Student: The target is a nucleotidyltransferase domain-containing protein from Lachnospiraceae.

Target sequence: MTSDEYFDAVKALLKQYDVKRAVLFGSRAKGTATPHSDFDIAVSGVEDIDGLRDAIYDIPSLFSTDIVDLDRPLSQNLREDIEQYGIQI

Starting antibody Fv: VH: EVQLVESGGGVVQPGGSLRLSCAASGFNFEYFPMSWIRQAPGKGLEWVSGISHDGSTIYYRDSVKGRFTISRDNSRKTLYLQMNSLRAEDTAVYYCARAKGKSGIGSALDYWGQGTTVTVSS VL: DIVMTQTPLSLPVTPGEPASISCRSNQDLLNEDGNYLLEWYLQKPGQSPRLLIYKADWQASGVPDRFSGSGAGTDFTLRISRVEAEDVGVYYCMQSLELPLTFGQGTKVDIK

This is the structural model for those sequences.
């Protein structure tokens, strides 16, 4: 599975879980990613965020995604990364 | 739901052997590195060994190297720890745990089993 | 091996008050992606450990908001903003930068 195919699968799950807003951040948003870098995605408006996390981790791939909940308090470091480099998806 | 269930613990004399198993369910086991961690009675946590998703990369803490063998069977979704030449200081609860990062071995441990008890006693 | 040192080793608490635990490493935990590879776990009495925080300040799945992590370099802190009775147990920091993975000695949090 290519990183583009994986990312398409992640976006399909975001839609399935009715995510209201999603922002790609981290190395893939900064343009510093390696071919196997994780995906970092901030989300809001998700009723079952833990179900979303589990479904994403079950994608049959070596790629992985970390999900940050924008509806909960964020560390200053995470907030700044999302604001400075985030790409709405 | 992610579940990890360890088995194979017991009481054994010094110099003896045991084989621990960790049955995984609720996730695609074959994409995740796995670890064994132990905790001696009344003591802290100690990482023992880890194995990459396909078994191609393995690491042991020095105190068990040459005595313990980690392995996995991805078709059976099971992690193993063969423990040979057991010593009193190996007495502990042994946990299996899933690595959050899928590449390599070393990362945060996001799901842990309930543990299985190994007692090495004369 | 990277050595992790926790302070205090024992922390009596009163429900409703804040609590903090320190973890210090003997080398910088920064990785090539700019993350500090430091984790926090809670082991409640009679239970296996549970991941609370990873990458120093990322909250793990299902963890209450009262738990937060901070720090950089070699010095890290876990904070509980308002301690609840269910928060008793032993807290461990762990570094995940290098193998072997290594834990701090643990901090036992208990009600006064």
């Amino acid at each position: 599975m290519t990183s583009d195919e994986y990312f398409d699968a992640v976006k399909a799950l975001l839609k399935q879980y009715d995510v209201k807003r999603a922002v790609l951040f981290g190395s893939r948003a900064k343009g510093t990613a390696t071919p196997h870098s994780d995906f970092d995605i901030a989300v809001s408006g998700v009723e079952d965020i833990d179900g979303l996390r589990d479904a994403i981790y079950d994608i049959p791939s070596l790629f992985s995604t970390d999900i940050v909940d924008l509806d909960r308090p964020l560390s200053q470091n995470l907030r700044e990364d999302i604001e400075q480099y985030g790409i709405q998806i | 739901e992610v579940q990890l269930v360890e088995s194979g613990g017991g009481v054994v004399q010094p110099g003896g052997s045991l084989r621990l198993s960790c049955a995984a369910s609720g996730f695609n086991f074959e994409y995740f590195p796995m670890s064994w961690i132990r905790q001696a009675p009344g003591k802290g946590l100690e990482w023992v060994s880890g194995i990459s998703h396909d078994g191609s990369t393995i690491y042991y803490r020095d105190s068990v190297k040459g005595r313990f063998t980690i392995s996995r069977d991805n078709s059976r979704k099971t992690l193993y720890l063969q423990m040979n030449s057991l010593r009193a200081e190996d007495t502990a609860v042994y946990y299996c745990a899933r690595a959050k990062g899928k590449s390599g071995i070393g990362s945060a441990l996001d799901y842990w089993g309930q543990g299985t008890t190994v007692t090495v006693s004369s | 091996d990277i050595v992790m040192t926790q302070t205090p080793l024992s922390l009596p608490v009163t429900p409703g008050e804040p609590a903090s635990i320190s973890c210090r490493s003997n080398q910088d935990l920064l990785n090539e992606d700019g993350n500090y590879l430091l984790e926090w776990y809670l082991q409640k009495p009679g239970q296996s450990p549970r991941l609370l925080i990873y990458k120093a300040d990322w909250q793990a799945s299902g963890v209450p908001d009262r738990f937060s992590g901070s720090g950089a370099g070699t010095d890290f802190t876990l904070r509980i903003s308002r301690v609840e009775a269910e928060d008793v147990g032993v807290y461990y920091c762990m570094q995940s930068l290098e193998l072997p993975l290594t834990f701090g000695q643990g901090t036992k949090v208990d009600i006064k």

Tutor: All the structures and binding effects we discuss are computed predictions, not laboratory measurements.

Student: Numbering sequentially along each chain, what does VH F32Y in CDR-H1 do?

Tutor: It is predicted to be tolerated, with no real gain. Phenylalanine rests against target Y57, whereas tyrosine, with its added hydroxyl, hydrogen-bonds to that residue's backbone. The exchange seems even, and the starting design remains the current lead.

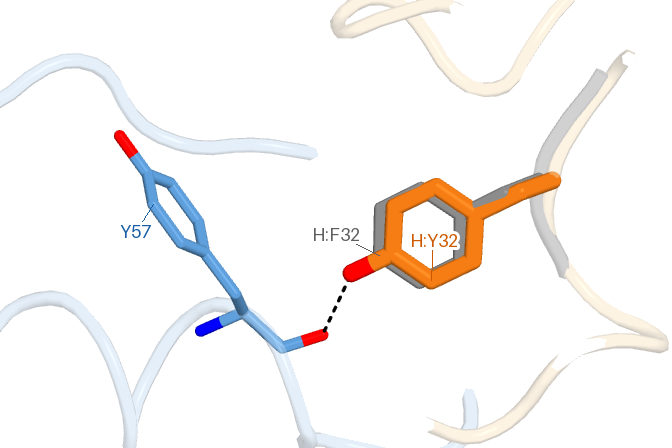
VH F32Y beside target Y57, with the old side chain gray, the new one orange and the target blue. These views use one predicted model apiece and draw its polar contacts as dashes; the text follows the consensus of the predictions, so the two can differ.

Student: What about VH K100M in CDR-H3 together with VL S61D in CDR-L2?

Tutor: The predicted effect is strongly negative, so both swaps are dropped. In the current lead, VH K100 packs against and hydrogen-bonds to target Y57 and forms a salt bridge with target D66, while VL S61 hydrogen-bonds to target D50. The mutant cannot be placed reliably on the target. Removing a positive charge near one aspartate and adding a negative charge near another could both hurt, but their effects cannot be separated.

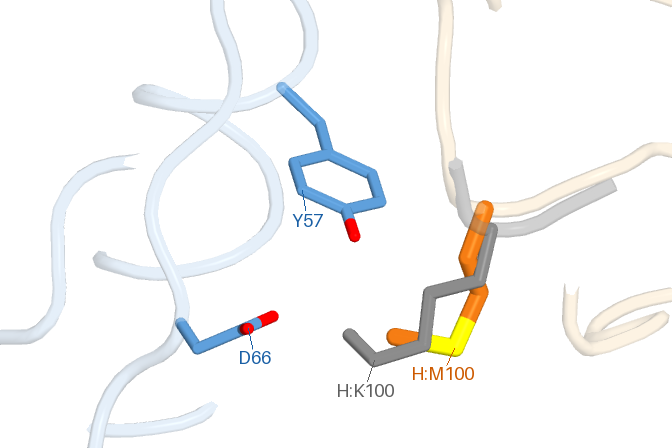
VH K100M, shown with target Y57 and D66.

Student: How does VH Y31W in CDR-H1 fare?

Tutor: It comes out level in the prediction. Tyrosine lies against target loop residues P60 and S61, and the larger tryptophan also reaches L62. Elsewhere, VL D65 loses its packing against target P73. The extra reach brings no net benefit, so tyrosine stays.

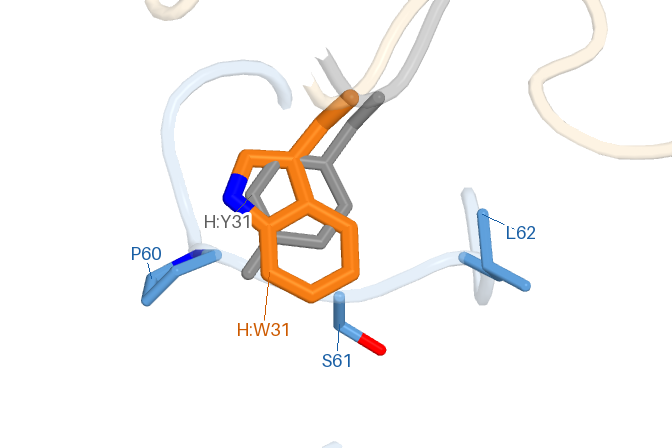
VH Y31W beside target P60, S61 and L62.

Student: And VH K102Y in CDR-H3 combined with VL S61Y?

Tutor: This mutant underperforms in silico and is set aside. VH K102 hydrogen-bonds to the backbone of target Y57, S61 and F63, as suits an ammonium group among carbonyl oxygens. Tyrosine gives up those bonds and lies against target H36 and L62. VL Y61 packs against target D50 instead of bonding to it, and hydrogen-bonds to target D54. The lost backbone bonds are a plausible cause, though either swap could contribute.

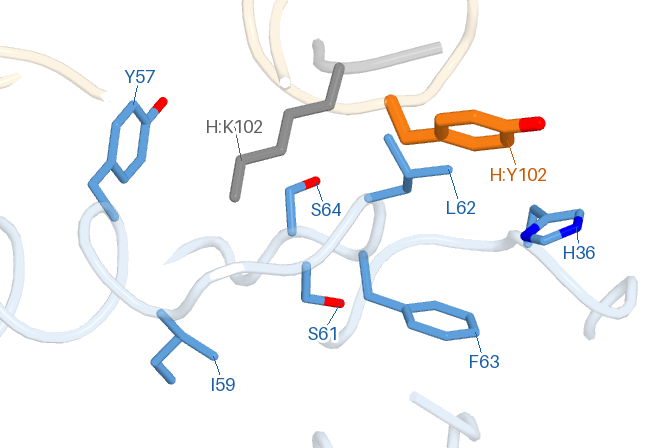
VH K102Y among target H36, Y57, S61, L62 and F63.

Student: What happens with VL W58N in CDR-L2?

Tutor: It is predicted to be damaging. Tryptophan spreads across target F25, D40, D66, V68 and L78, a patch mixing hydrophobic and acidic side chains. Asparagine only grazes V68 and is probably too short to cover the patch. The current lead is unchanged.

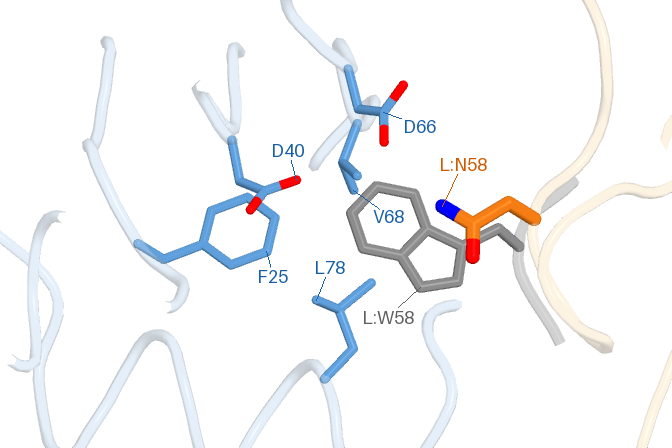
VL W58N with target F25, D40, D66, V68 and L78.

Student: And next door, VL D57Q?

Tutor: It comes out behind in the prediction and is not kept. Aspartate both hydrogen-bonds to and nestles against target S75, while the longer, neutral glutamine keeps just the bond. The salt bridge from VH K100 to target D66 also goes, as does packing of VL W58 against target D40 and VL D65 against target P73. A new bond from the VL G62 backbone to target D50 apparently cannot compensate.

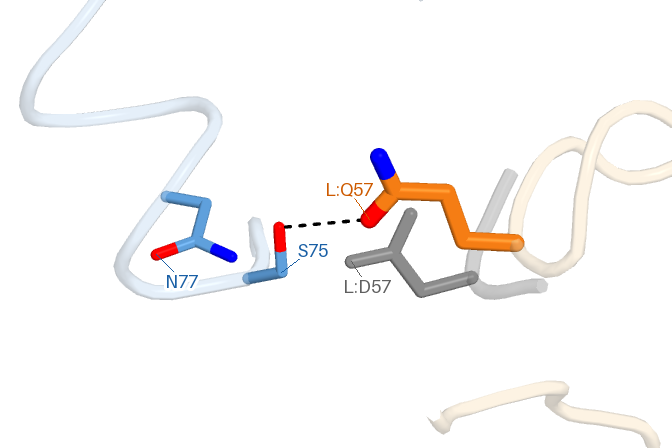
VL D57Q near target S75 and N77.

Student: What does VL D57L do there?

Tutor: Its predicted effect is negative too. Leucine's side chain cannot hydrogen-bond to target S75 and finds no lasting contact, and VL D65 again stops packing against target P73. Together, these swaps suggest that aspartate's short reach, its charge or both matter here, so it stays.

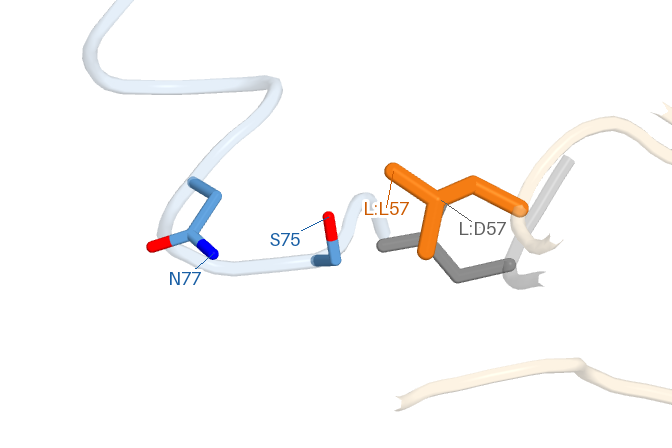
VL D57L near target S75 and N77.

Student: What about pairing VH Y31E with VH K102Y?

Tutor: That mutant falls far behind in the prediction, and neither swap is kept. No dependable binding arrangement emerges, so its contacts are unknown. It removes both the ring that lies against target P60 and S61 and the lysine that bonds to the neighboring backbone, which may leave too little hold on that loop.

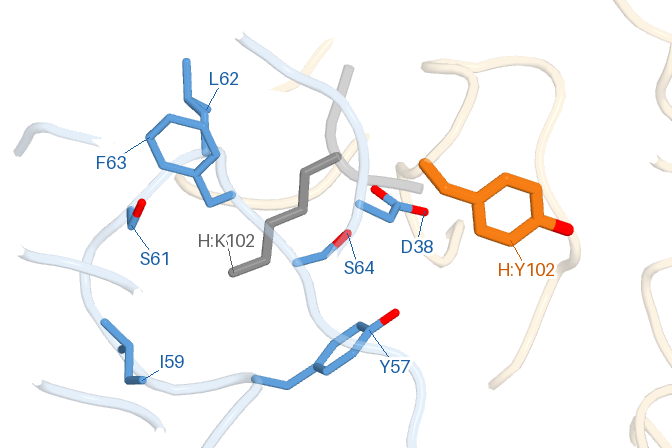
VH K102Y laid onto the current lead's pose, with target D38, Y57, I59 and S61 through S64.

Student: How does VL W58R turn out?

Tutor: It is predicted to be advantageous and becomes the current lead. Arginine loses tryptophan's contact with target V68 but still packs against F25 and L78, and it forms salt bridges with D40 and D66, where tryptophan merely packed. A long side chain with a positive tip seems to satisfy both the hydrophobic and acidic parts of this patch, which short, neutral asparagine cannot do.

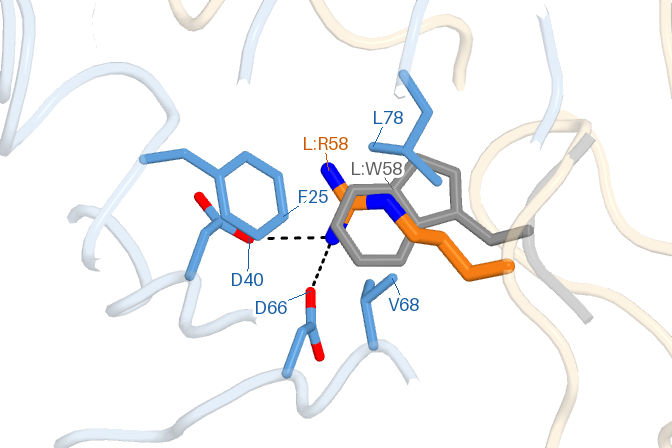
VL W58R with target F25, D40, D66, V68 and L78.

Student: With that arginine in place, what does VH S103T in CDR-H3 do?

Tutor: The predicted effect is neutral. Serine only brushes target H36 and L62, and threonine only L62, so the added methyl probably has little to engage. Serine stays.

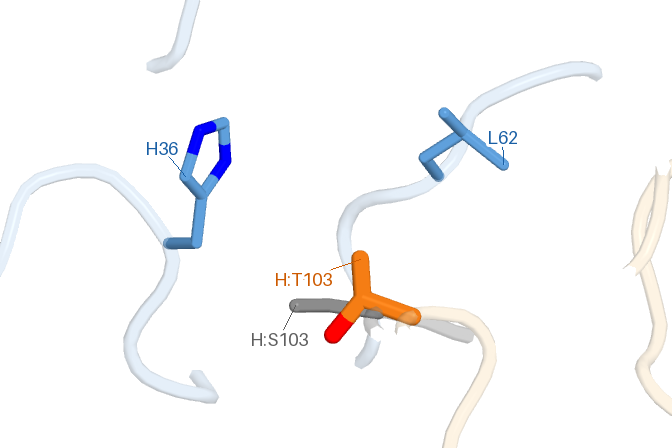
VH S103T near target H36 and L62.

Student: And VH K100W?

Tutor: It underperforms the current lead in silico, so lysine is retained. In this lead, VH K100 uses its backbone to hydrogen-bond to target Y57. Tryptophan packs against target D38, Y57, S64, T65 and D66 and hydrogen-bonds to Y57 and S64, while VL K55 gains packing against target D66. These richer contacts do not explain the result. Losing positive charge beside an acidic surface might, which would also fit the methionine mutant.

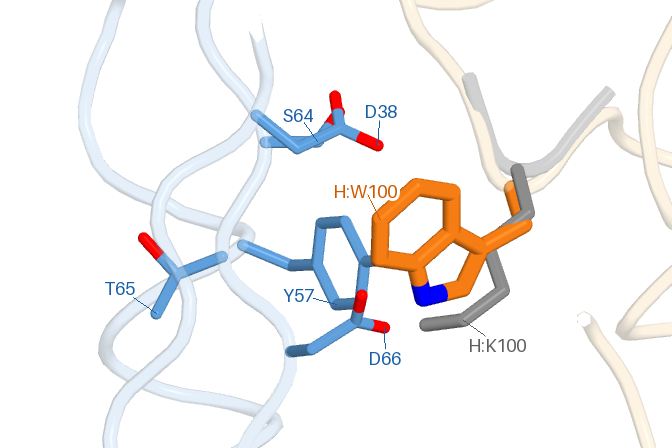
VH K100W among target D38, Y57, S64, T65 and D66.

Student: What about its CDR-H3 neighbor, VH G101K?

Tutor: This mutant comes out ahead in the prediction and is now the current lead. Glycine, lacking a side chain, scarcely meets target S64. Lysine hydrogen-bonds to the backbone of target H36 and forms a salt bridge with target D38. The gain probably comes from connecting a nearly idle position to this polar loop.

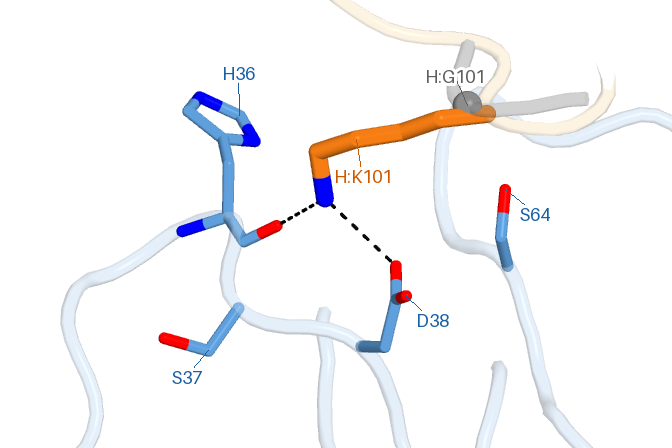
VH G101K with target H36, S37, D38 and S64.

Student: What does VH K102Y do as a single swap on this lead?

Tutor: It is predicted to be damaging and is discarded. Here VH K102 hydrogen-bonds to the backbone of target Y57, I59 and S61, packs against Y57 and L62, and bonds through its own backbone to target S64. Tyrosine just skims L62. VH K101 switches from the target's H36 backbone to that of Y57 and I59, and VH Y31 gains contact with target L62, but VH K100 loses its bonds to target Y57 and D66. The switch suggests that this stretch of target backbone favors an ammonium group.

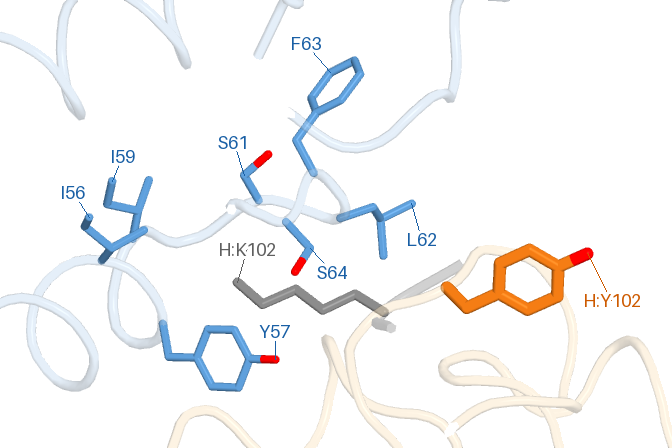
VH K102Y with target Y57, I59, S61, L62 and S64.

Student: How about VL D33F in CDR-L1?

Tutor: The predicted effect is strongly negative, so aspartate stays. In the current lead it hydrogen-bonds to target S27 and S37. Phenylalanine rests against target S27 and T34 but cannot replace a carboxylate as a partner for serine hydroxyls. VH K100 also loses its bonds to target Y57 and D66, and VH R98 its packing against Y57, suggesting a wider disturbance.

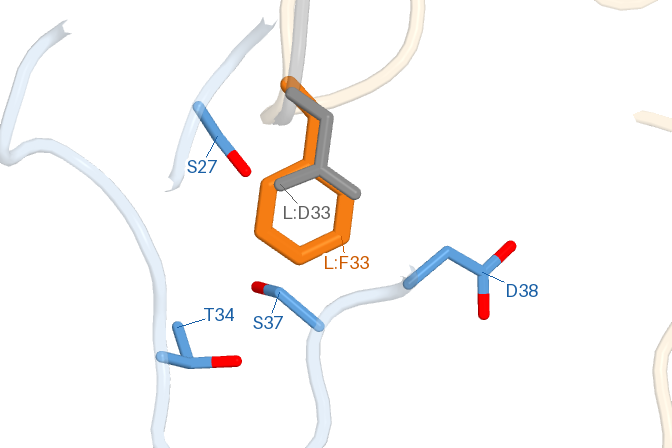
VL D33F beside target S27, T34, S37 and D38.

Student: What happens with VH S52N in CDR-H2 plus VH K101S?

Tutor: The pair outperforms in silico, and both swaps enter the current lead. Neither serine nor asparagine at VH 52 makes a stable target contact. At VH 101, serine hydrogen-bonds to target D38, replacing lysine's salt bridge there and its bond to the target H36 backbone. VL D65 shifts its packing from target R72 to P73, VL K55 loses a salt bridge with target D38, and VH R98 stops packing against target Y57. These contacts do not clearly explain the gain, and neither swap can be credited alone.

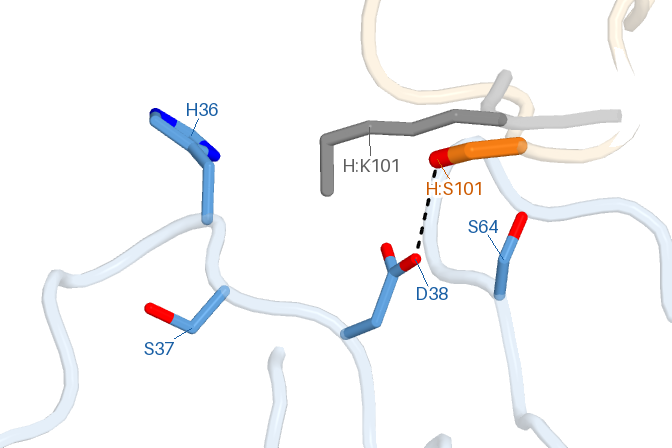
VH K101S with target H36, S37, D38 and S64.

Student: And VL D33F on this background?

Tutor: It comes out far behind in the prediction again and is rejected. The hydrogen bonds to target S27 and S37 give way to the same packing against S27 and T34. The other losses differ: VH K102 stops packing against target Y57, VL S61 loses its bond to target D50, and VL D65 leaves target P73. The recurring local change points to the lost serine bonds, or the ring's bulk, as the likely cause.

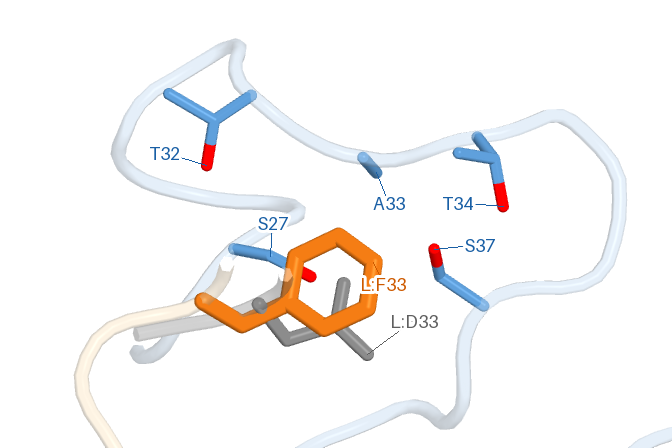
VL D33F beside target S27, T32, A33, T34 and S37.

Student: Which design is best overall?

Tutor: The current lead, which comes out far ahead of the start in the prediction. It carries VL W58R, VH S52N and VH G101S, the last reached by way of lysine.

Final sequence: VH: EVQLVESGGGVVQPGGSLRLSCAASGFNFEYFPMSWIRQAPGKGLEWVSGINHDGSTIYYRDSVKGRFTISRDNSRKTLYLQMNSLRAEDTAVYYCARAKSKSGIGSALDYWGQGTTVTVSS VL: DIVMTQTPLSLPVTPGEPASISCRSNQDLLNEDGNYLLEWYLQKPGQSPRLLIYKADRQASGVPDRFSGSGAGTDFTLRISRVEAEDVGVYYCMQSLELPLTFGQGTKVDIK

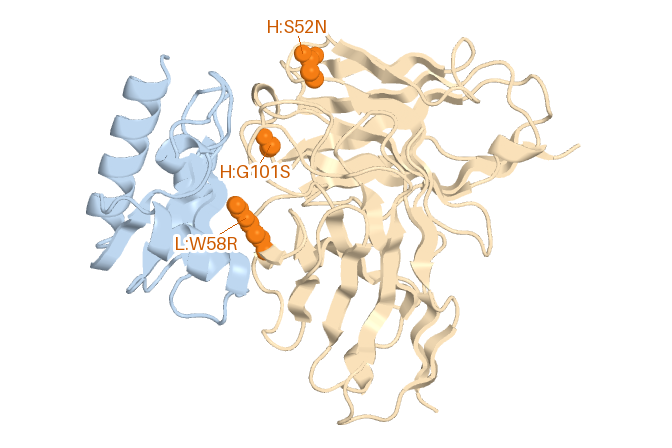
The whole final complex, with the target pale blue, the binder pale orange and side chains that differ from the start as orange spheres.

Student: So what does this target want from a binder?

Tutor: The predictions favor positive charge facing the target's acidic strand residues D40 and D66. VL K55 and VL R58 pair with both, and VH K100 with D66. At VL 58, the side chain should also be long enough to cover target F25 and L78.

Around that patch, they favor lysine at VH 102 for the backbone of target Y57, I59 and S61, aspartate at VL 33 for target S27 and S37, and aspartate at VL 57 for target S75. A polar partner for target D38 appears useful at VH 101, though serine is seen only alongside VH N52. VH 31 and 32 each tolerate another aromatic residue, without gain.

The predictions argue against shrinking VL 58 to a small neutral residue, replacing either of those aspartates with a larger uncharged one, or trading the lysines at VH 100 and 102 for aromatic rings. On this surface, matching charges and hydrogen bonds is expected to help binding more than adding bulk.